The starting design is a 70-residue minibinder, three helices modelled against a YbaK/aminoacyl-tRNA synthetase-associated domain-containing protein from Bacteriovoracales.

Target: MDITVKIIDILTKNGISYEEVDHGVAQTCEESALARGEDISIGGKTILFKDKRDFRLFTLKASQEVDSNKVRKILKSQRLRFATSVELSELCHVEKGALPPLGKELYPFEHYLDKSILENERIAFNAGILTKSIIMSMKDYIGLTNPIICEFAK

Starting binder: MSQEQEVEALALRLYELSQRMDGFLDSPEGDAIEEQGAKVGYGPDSNEEYVSLAAEILSTARRIRAARAQ

Modelled complex:
Amino acid sequence: MDITVKIIDILTKNGISYEEVDHGVAQTCEESALARGEDISIGGKTILFKDKRDFRLFTLKASQEVDSNKVRKILKSQRLRFATSVELSELCHVEKGALPPLGKELYPFEHYLDKSILENERIAFNAGILTKSIIMSMKDYIGLTNPIICEFAK
Amino acid sequence: MSQEQEVEALALRLYELSQRMDGFLDSPEGDAIEEQGAKVGYGPDSNEEYVSLAAEILSTARRIRAARAQ
């Protein structure tokens, strides 16, 4: 499965304007911001969590850290852990650092978005591979993904 | 072993694996993993117990789903 091709197909089919940035391997949020030539403040990062039963997708500003206690409260679950590289590969078909902020469009997991990212007019993210990024308007991003908006950044 | 007995055995194994993961996550090592994960956004590749438990949980859950689909 080629996640990058699927992302581009989804954006194209929905008539969404976006910028593609091809770059060298960038795994961390800081590396990605440098590779894009954009401020880290518009970056989004997605975390795959496992609660007791289910995997869940949580997207927040790349410049922030997730507050695991807030996530536990949102999910009403005391059991929470980060997905491993193997789980990202097997379930999401991406390397660590390349998980895109798309929910139902790509994955059978619920998708949560930290409300602080809404202050940005654009979102930048790795497009399923460590060598390509996408930048698109926040308005189009929210309209496409319709995530559960809540508060879980530190 | 019947399909029903297979699912019950797998469910017990999944429960046991989950309890071992919970115990690991409640330890100082689990606390360190959570702290690092908050920074990088994923679990570590180098912690053998974490990786092994996660893999066994995933595999066991898949086997239950496959057995129930028959």

The binder's first helix lies against the target's Arg79 and Arg81, and its second reaches Ser68 and Arg72. The following loop runs alongside target Ala83, Ser85 and Lys96, while the third helix stretches from Arg81 to Leu91. All structures and binding changes here are computed, not measured.

In the Leu25Tyr/Asp26Ser/Tyr50Phe variant, the binder's predicted hold on the target is far weaker, with no reliable pose. In helix 1, Leu25 had rested on target Arg81 and Asp26 had paired with Arg79, while Tyr50 in helix 3 hydrogen-bonded to the Phe82 backbone. Serine lacks the charge and phenylalanine the hydroxyl, so either loss could matter.

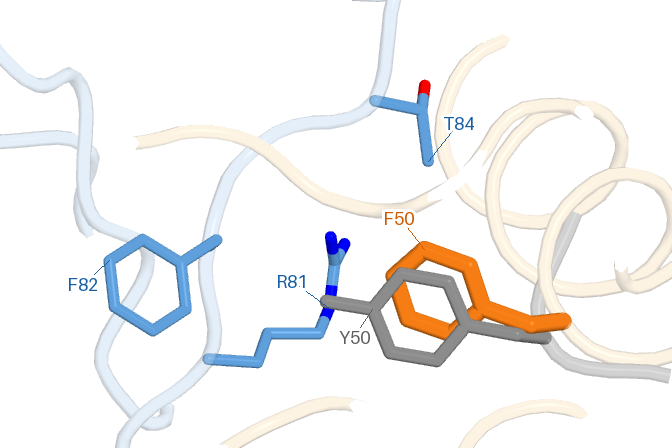
Tyr50Phe near Arg81, Phe82 and Thr84, with the old side chain gray, the new one orange and target residues blue. Dashes in these pictures mark polar contacts in a single prediction; the discussion ignores those that don't recur across predictions.

Leu25Arg/Tyr42Met/Arg62Lys is expected to weaken binding sharply, and the model cannot place this candidate. Loop residue Tyr42 had lain against target Lys96, and Arg62 in helix 3 had paired with Glu90. Lysine keeps that charge, but arginine at 25 may be repelled by target Arg81.

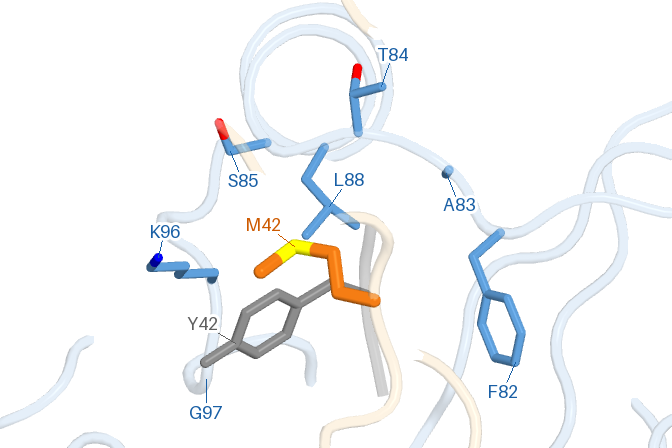
Tyr42Met with target Phe82, Leu88 and Lys96.

Introduce Asp22Trp/Gly41Val/Asp45Thr and what you get is a steep decline in predicted binding, with no trustworthy pose. Asp22 in helix 1 and Asp45 in the loop had formed salt bridges to target Arg79 and Lys96, which neutral replacements cannot do. Valine also adds bulk where loop residue Gly41 grazed Ile47 and Phe82.

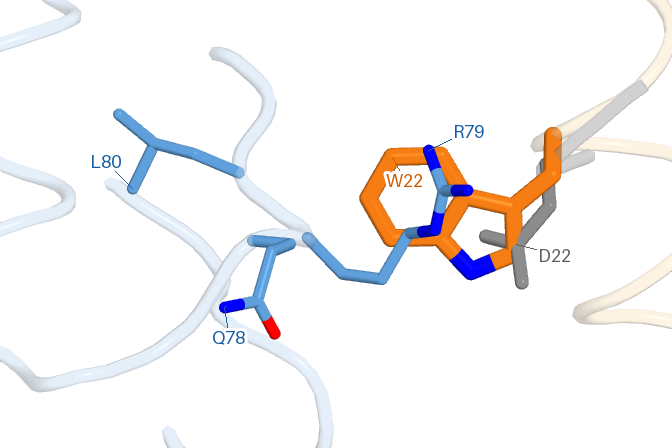
Asp22Trp beside target Arg79, overlaid on the earlier pose.

With Leu25Gln/Gly43Ala/Arg62Ala, the modelled hold is much weaker and the pose uncertain. The swaps put a polar group against target Arg81, remove the charge facing Glu90, and add a methyl where the loop's Gly43 made a backbone hydrogen bond with Ala83. Their effects cannot be separated.

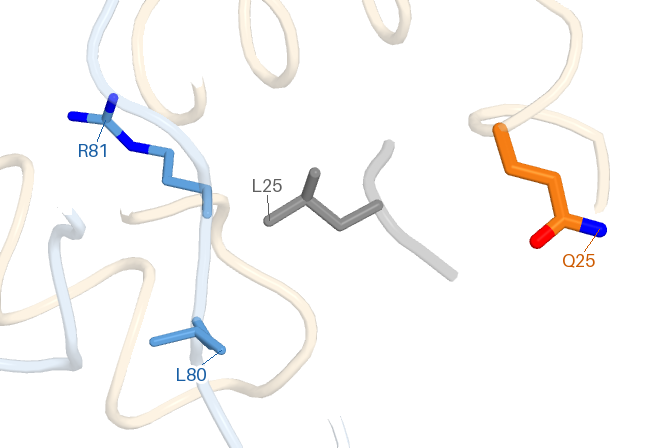
Leu25Gln near target Leu80 and Arg81, overlaid on the earlier pose.

Glu34Val/Gly41Ala/Ala54Met is expected to weaken binding greatly, again leaving no dependable pose. Glu34 in helix 2 had touched target Ser68 and paired with Arg72, a salt bridge valine cannot make. The other swaps enlarge residues that only brushed the target, Ala54 in helix 3 near Arg81, Thr84 and Glu87.

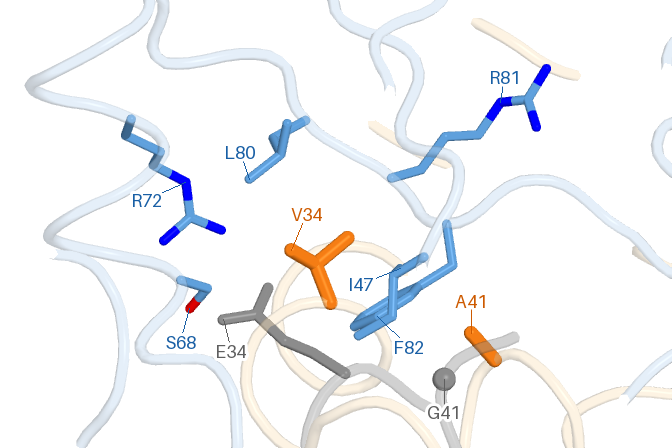
Glu34Val and Gly41Ala with target Ile47, Ser68, Arg72 and Phe82.

Introduce Asp22Pro/Gly37Leu/Tyr42Leu and predicted binding falls steeply, with no settled placement. Proline gives up the salt bridge to target Arg79 and may distort helix 1. Leucine replaces the ring against Lys96, and might crowd Phe82, which Gly37 in helix 2 just reached.

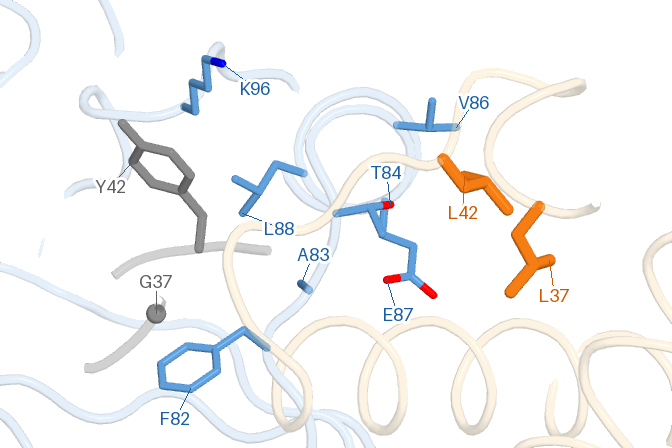
Tyr42Leu and Gly37Leu near target Phe82, Leu88 and Lys96, overlaid on the earlier pose.

In the Ser18Asp/Gly43Ala/Ala61Glu variant, the predicted hold is stronger, and this becomes the running best. Positions 18 in helix 1 and 61 in helix 3 had no lasting contact. Now both acids pair with target Arg53, and Glu61 also with Lys50, plausibly complementing a basic patch. Ala43 keeps the backbone bond and adds packing on Phe82, so it probably did not sink the earlier candidate by itself. Binder Leu14 gains contact with Arg53, while Leu58 leaves Glu90.

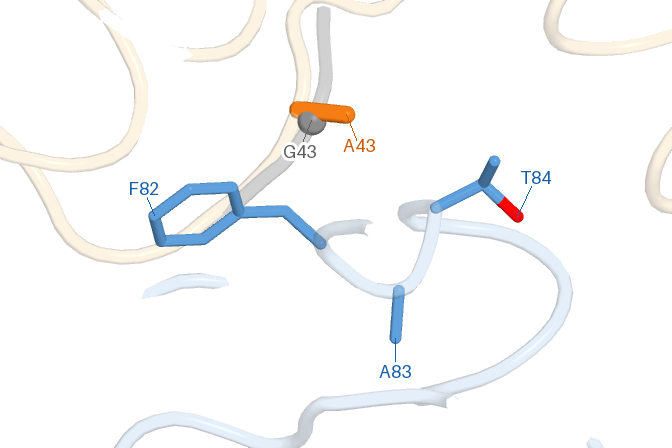
Gly43Ala beside target Phe82, Ala83 and Thr84.

Leu14Met/Asp45Glu/Glu61Arg is expected to weaken binding, so the running best stands. Glu45 preserves the bonds to target Ser85 and Lys96, but Met14 in helix 1 loses Arg53. Arg61 trades Lys50 and Arg53 for Asp54 and Phe55, and binder Asp18 also lets go of Arg53. Abandoning the basic patch seems the likeliest cost.

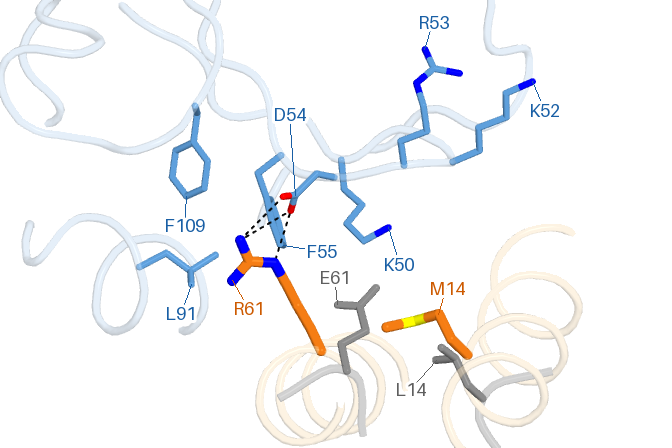
Glu61Arg and Leu14Met with target Lys50, Arg53, Asp54 and Phe55.

Introduce Gly37Ser/Glu48Leu/Arg62Leu and what you get is an improvement in predicted binding, so these swaps carry forward. Ser37 settles against target Phe82, binder Ala38 reaches Glu65, and Leu58 gains packing on Glu87 and Glu90. Position 48 in helix 3 stays out of contact. Leu62 gives up the Glu90 salt bridge, which appears dispensable here, perhaps offset by the closer packing.

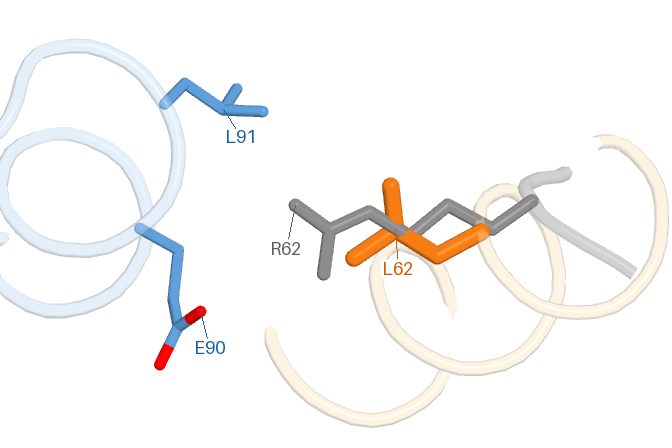
Arg62Leu near target Glu90 and Leu91.

In the Ala32Glu/Val40Gln/Ser46Asp variant, the computed hold is about the same, and the running best stays. Positions 32 and 40 in helix 2 and 46 in the loop make no steady target contact before or after, which probably explains the indifference.

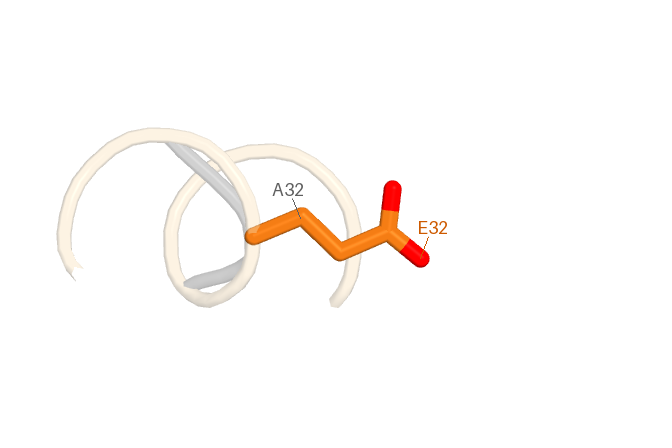
Ala32Glu, with no target residue close enough to draw.

Asp22Pro/Leu25Phe/Glu34Lys is expected to weaken binding severely, and no credible pose emerges. The salt bridges to target Arg79 and Arg72 become impossible, with lysine bringing like charge toward Arg72. A bulkier ring also replaces the leucine on Arg81.

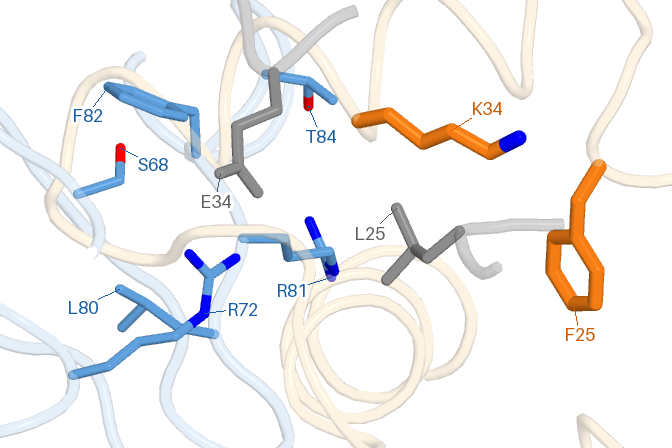
Glu34Lys and Leu25Phe near target Arg72 and Arg81, overlaid on the earlier pose.

Introduce Asp18Trp/Tyr50Phe/Ala54Asn and the model predicts a large decline in binding. Trp18 exchanges the salt bridge with target Arg53 for packing on Asp51 and Lys52. Phe50 still touches Arg81 and Thr84 but cannot bond to the Phe82 backbone. Asn54 hydrogen-bonds to Arg81, yet binder Met21 and Leu25 lose that residue and Leu14 loses Arg53, suggesting that helix 1 has loosened.

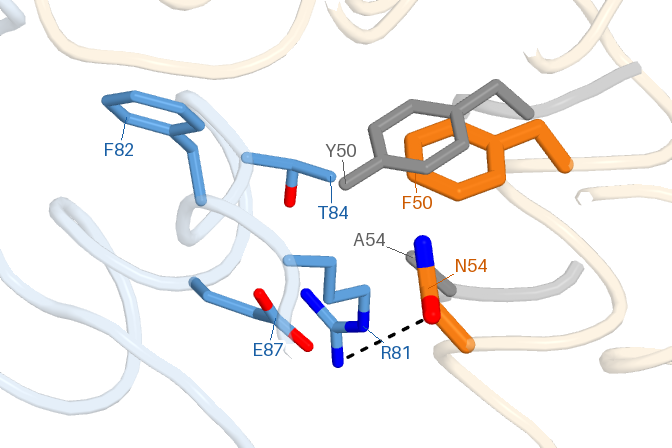
Tyr50Phe and Ala54Asn with target Arg81, Phe82 and Thr84.

With Asp18Asn/Glu34Gln/Ala38Tyr, the predicted hold is far weaker. Asn18 loses target Arg53, as do binder Leu14 and Glu61, and merely skims Lys52. Gln34 leaves Arg72 for the Leu80 backbone. Tyr38 in helix 2 moves from Glu65 onto Phe49, Val66, Ser68 and Phe82, but that broader packing apparently cannot repay the lost charges.

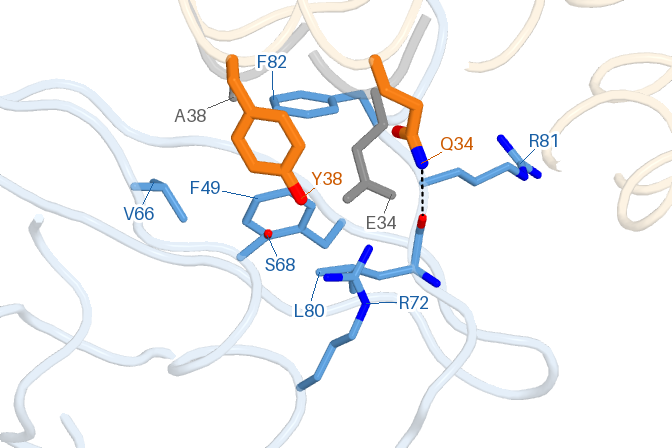
Ala38Tyr and Glu34Gln with target Phe49, Val66, Arg72, Leu80 and Phe82.

Glu34Val/Tyr42Leu/Leu58Arg is expected to weaken binding substantially. Leu42 spreads over target Ala83, Thr84, Ser85, Leu88 and Lys96, but binder Asp45 loses its Lys96 salt bridge and Val34 cannot pair with Arg72. In helix 3, Arg58 hardly reaches the surface where leucine covered Glu87, Glu90 and Leu91. Despite the acids, that spot may prefer a nonpolar side chain.

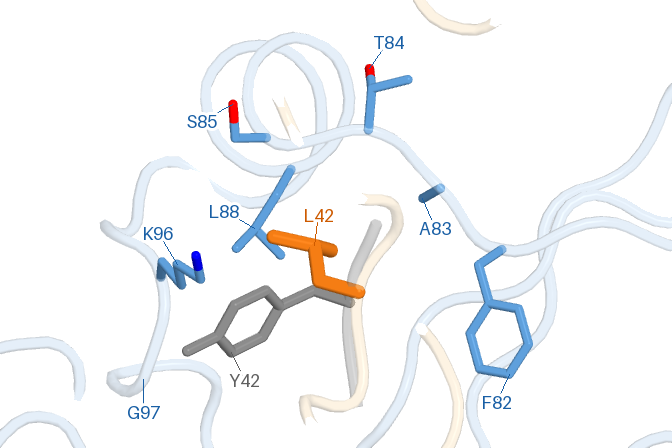
Tyr42Leu among target Ala83, Thr84, Ser85, Leu88 and Lys96.

Introduce Leu14Phe/Glu34Gly/Val51Arg and predicted binding drops a long way. Phe14 loses target Arg53, and so do binder Asp18 and Glu61, although Asp18 and Asp22 pick up Lys52. Position 51 in helix 3 only brushes Thr84 either way. Gly34 forfeits Ser68 and Arg72 and may destabilize its helix.

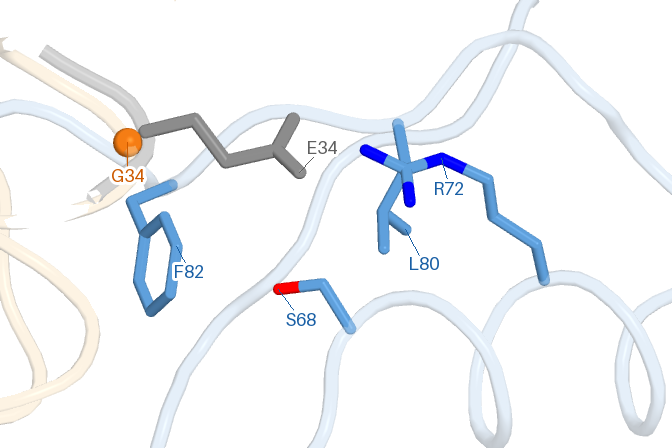
Glu34Gly with target Ser68, Arg72 and Phe82.

In the Leu14Trp/Ile33Val/Ser46Asp variant, the modelled hold is stronger, giving a new running best. Trp14 covers target Lys52 as well as Arg53, and its broad ring suits such long cationic side chains. Binder Asp18 switches from Arg53 to Lys52, Glu61 retains only Lys50, and Met21 takes over packing on Arg79 from Asp22. Positions 33 in helix 2 and 46 stay off the target, making tryptophan the likeliest contributor, though it is not tested alone.

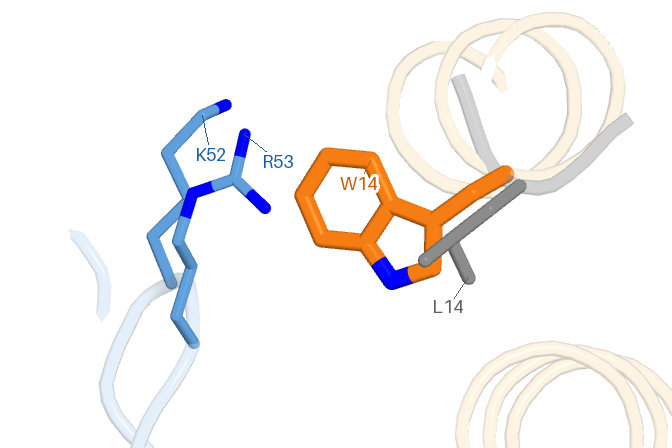
Leu14Trp beside target Lys52 and Arg53.

That candidate is the best overall, with a confidently modelled interface and far better predicted binding than the start. It carries Leu14Trp/Ser18Asp/Ile33Val/Gly37Ser/Gly43Ala/Ser46Asp/Glu48Leu/Ala61Glu/Arg62Leu.

Final binder: MSQEQEVEALALRWYELDQRMDGFLDSPEGDAVEEQSAKVGYAPDDNLEYVSLAAEILSTELRIRAARAQ

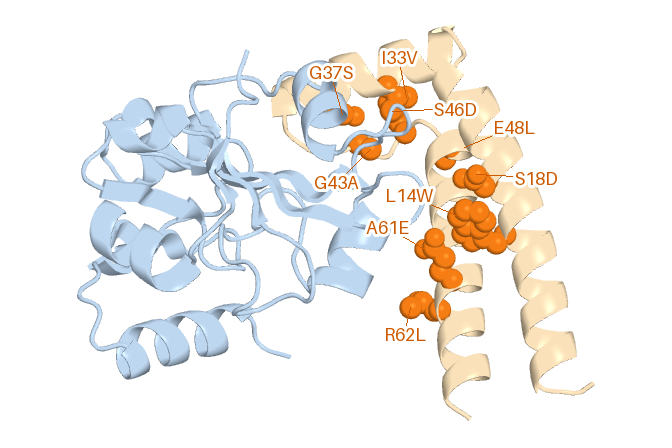
The final complex, with the target pale blue, the binder pale orange and changed side chains as orange spheres.

The predictions favor meeting this target's basic residues with acids: binder Asp18 for Lys52 and Arg79, Asp22 for Arg79, Glu34 for Arg72, Asp45 for Lys96 and Glu61 for Lys50. They also favor packing along those long side chains, with Trp14 on Lys52 and Arg53, Met21 and Leu25 on Arg79 and Arg81, and Tyr42 on Lys96. Small residues at binder positions 37 and 43 fit against target Phe82, whose backbone accepts the hydroxyl of Tyr50, while Leu58 suits the helix around Leu91.

Since swaps always come in groups, the cautions are inferences. Every candidate that replaces binder Asp22, Leu25, Glu34, Tyr42 or Tyr50 is predicted to bind far worse. The predictions argue for keeping those residues, for avoiding positive charge opposite the target's lysines and arginines, and against trading salt bridges for bulk.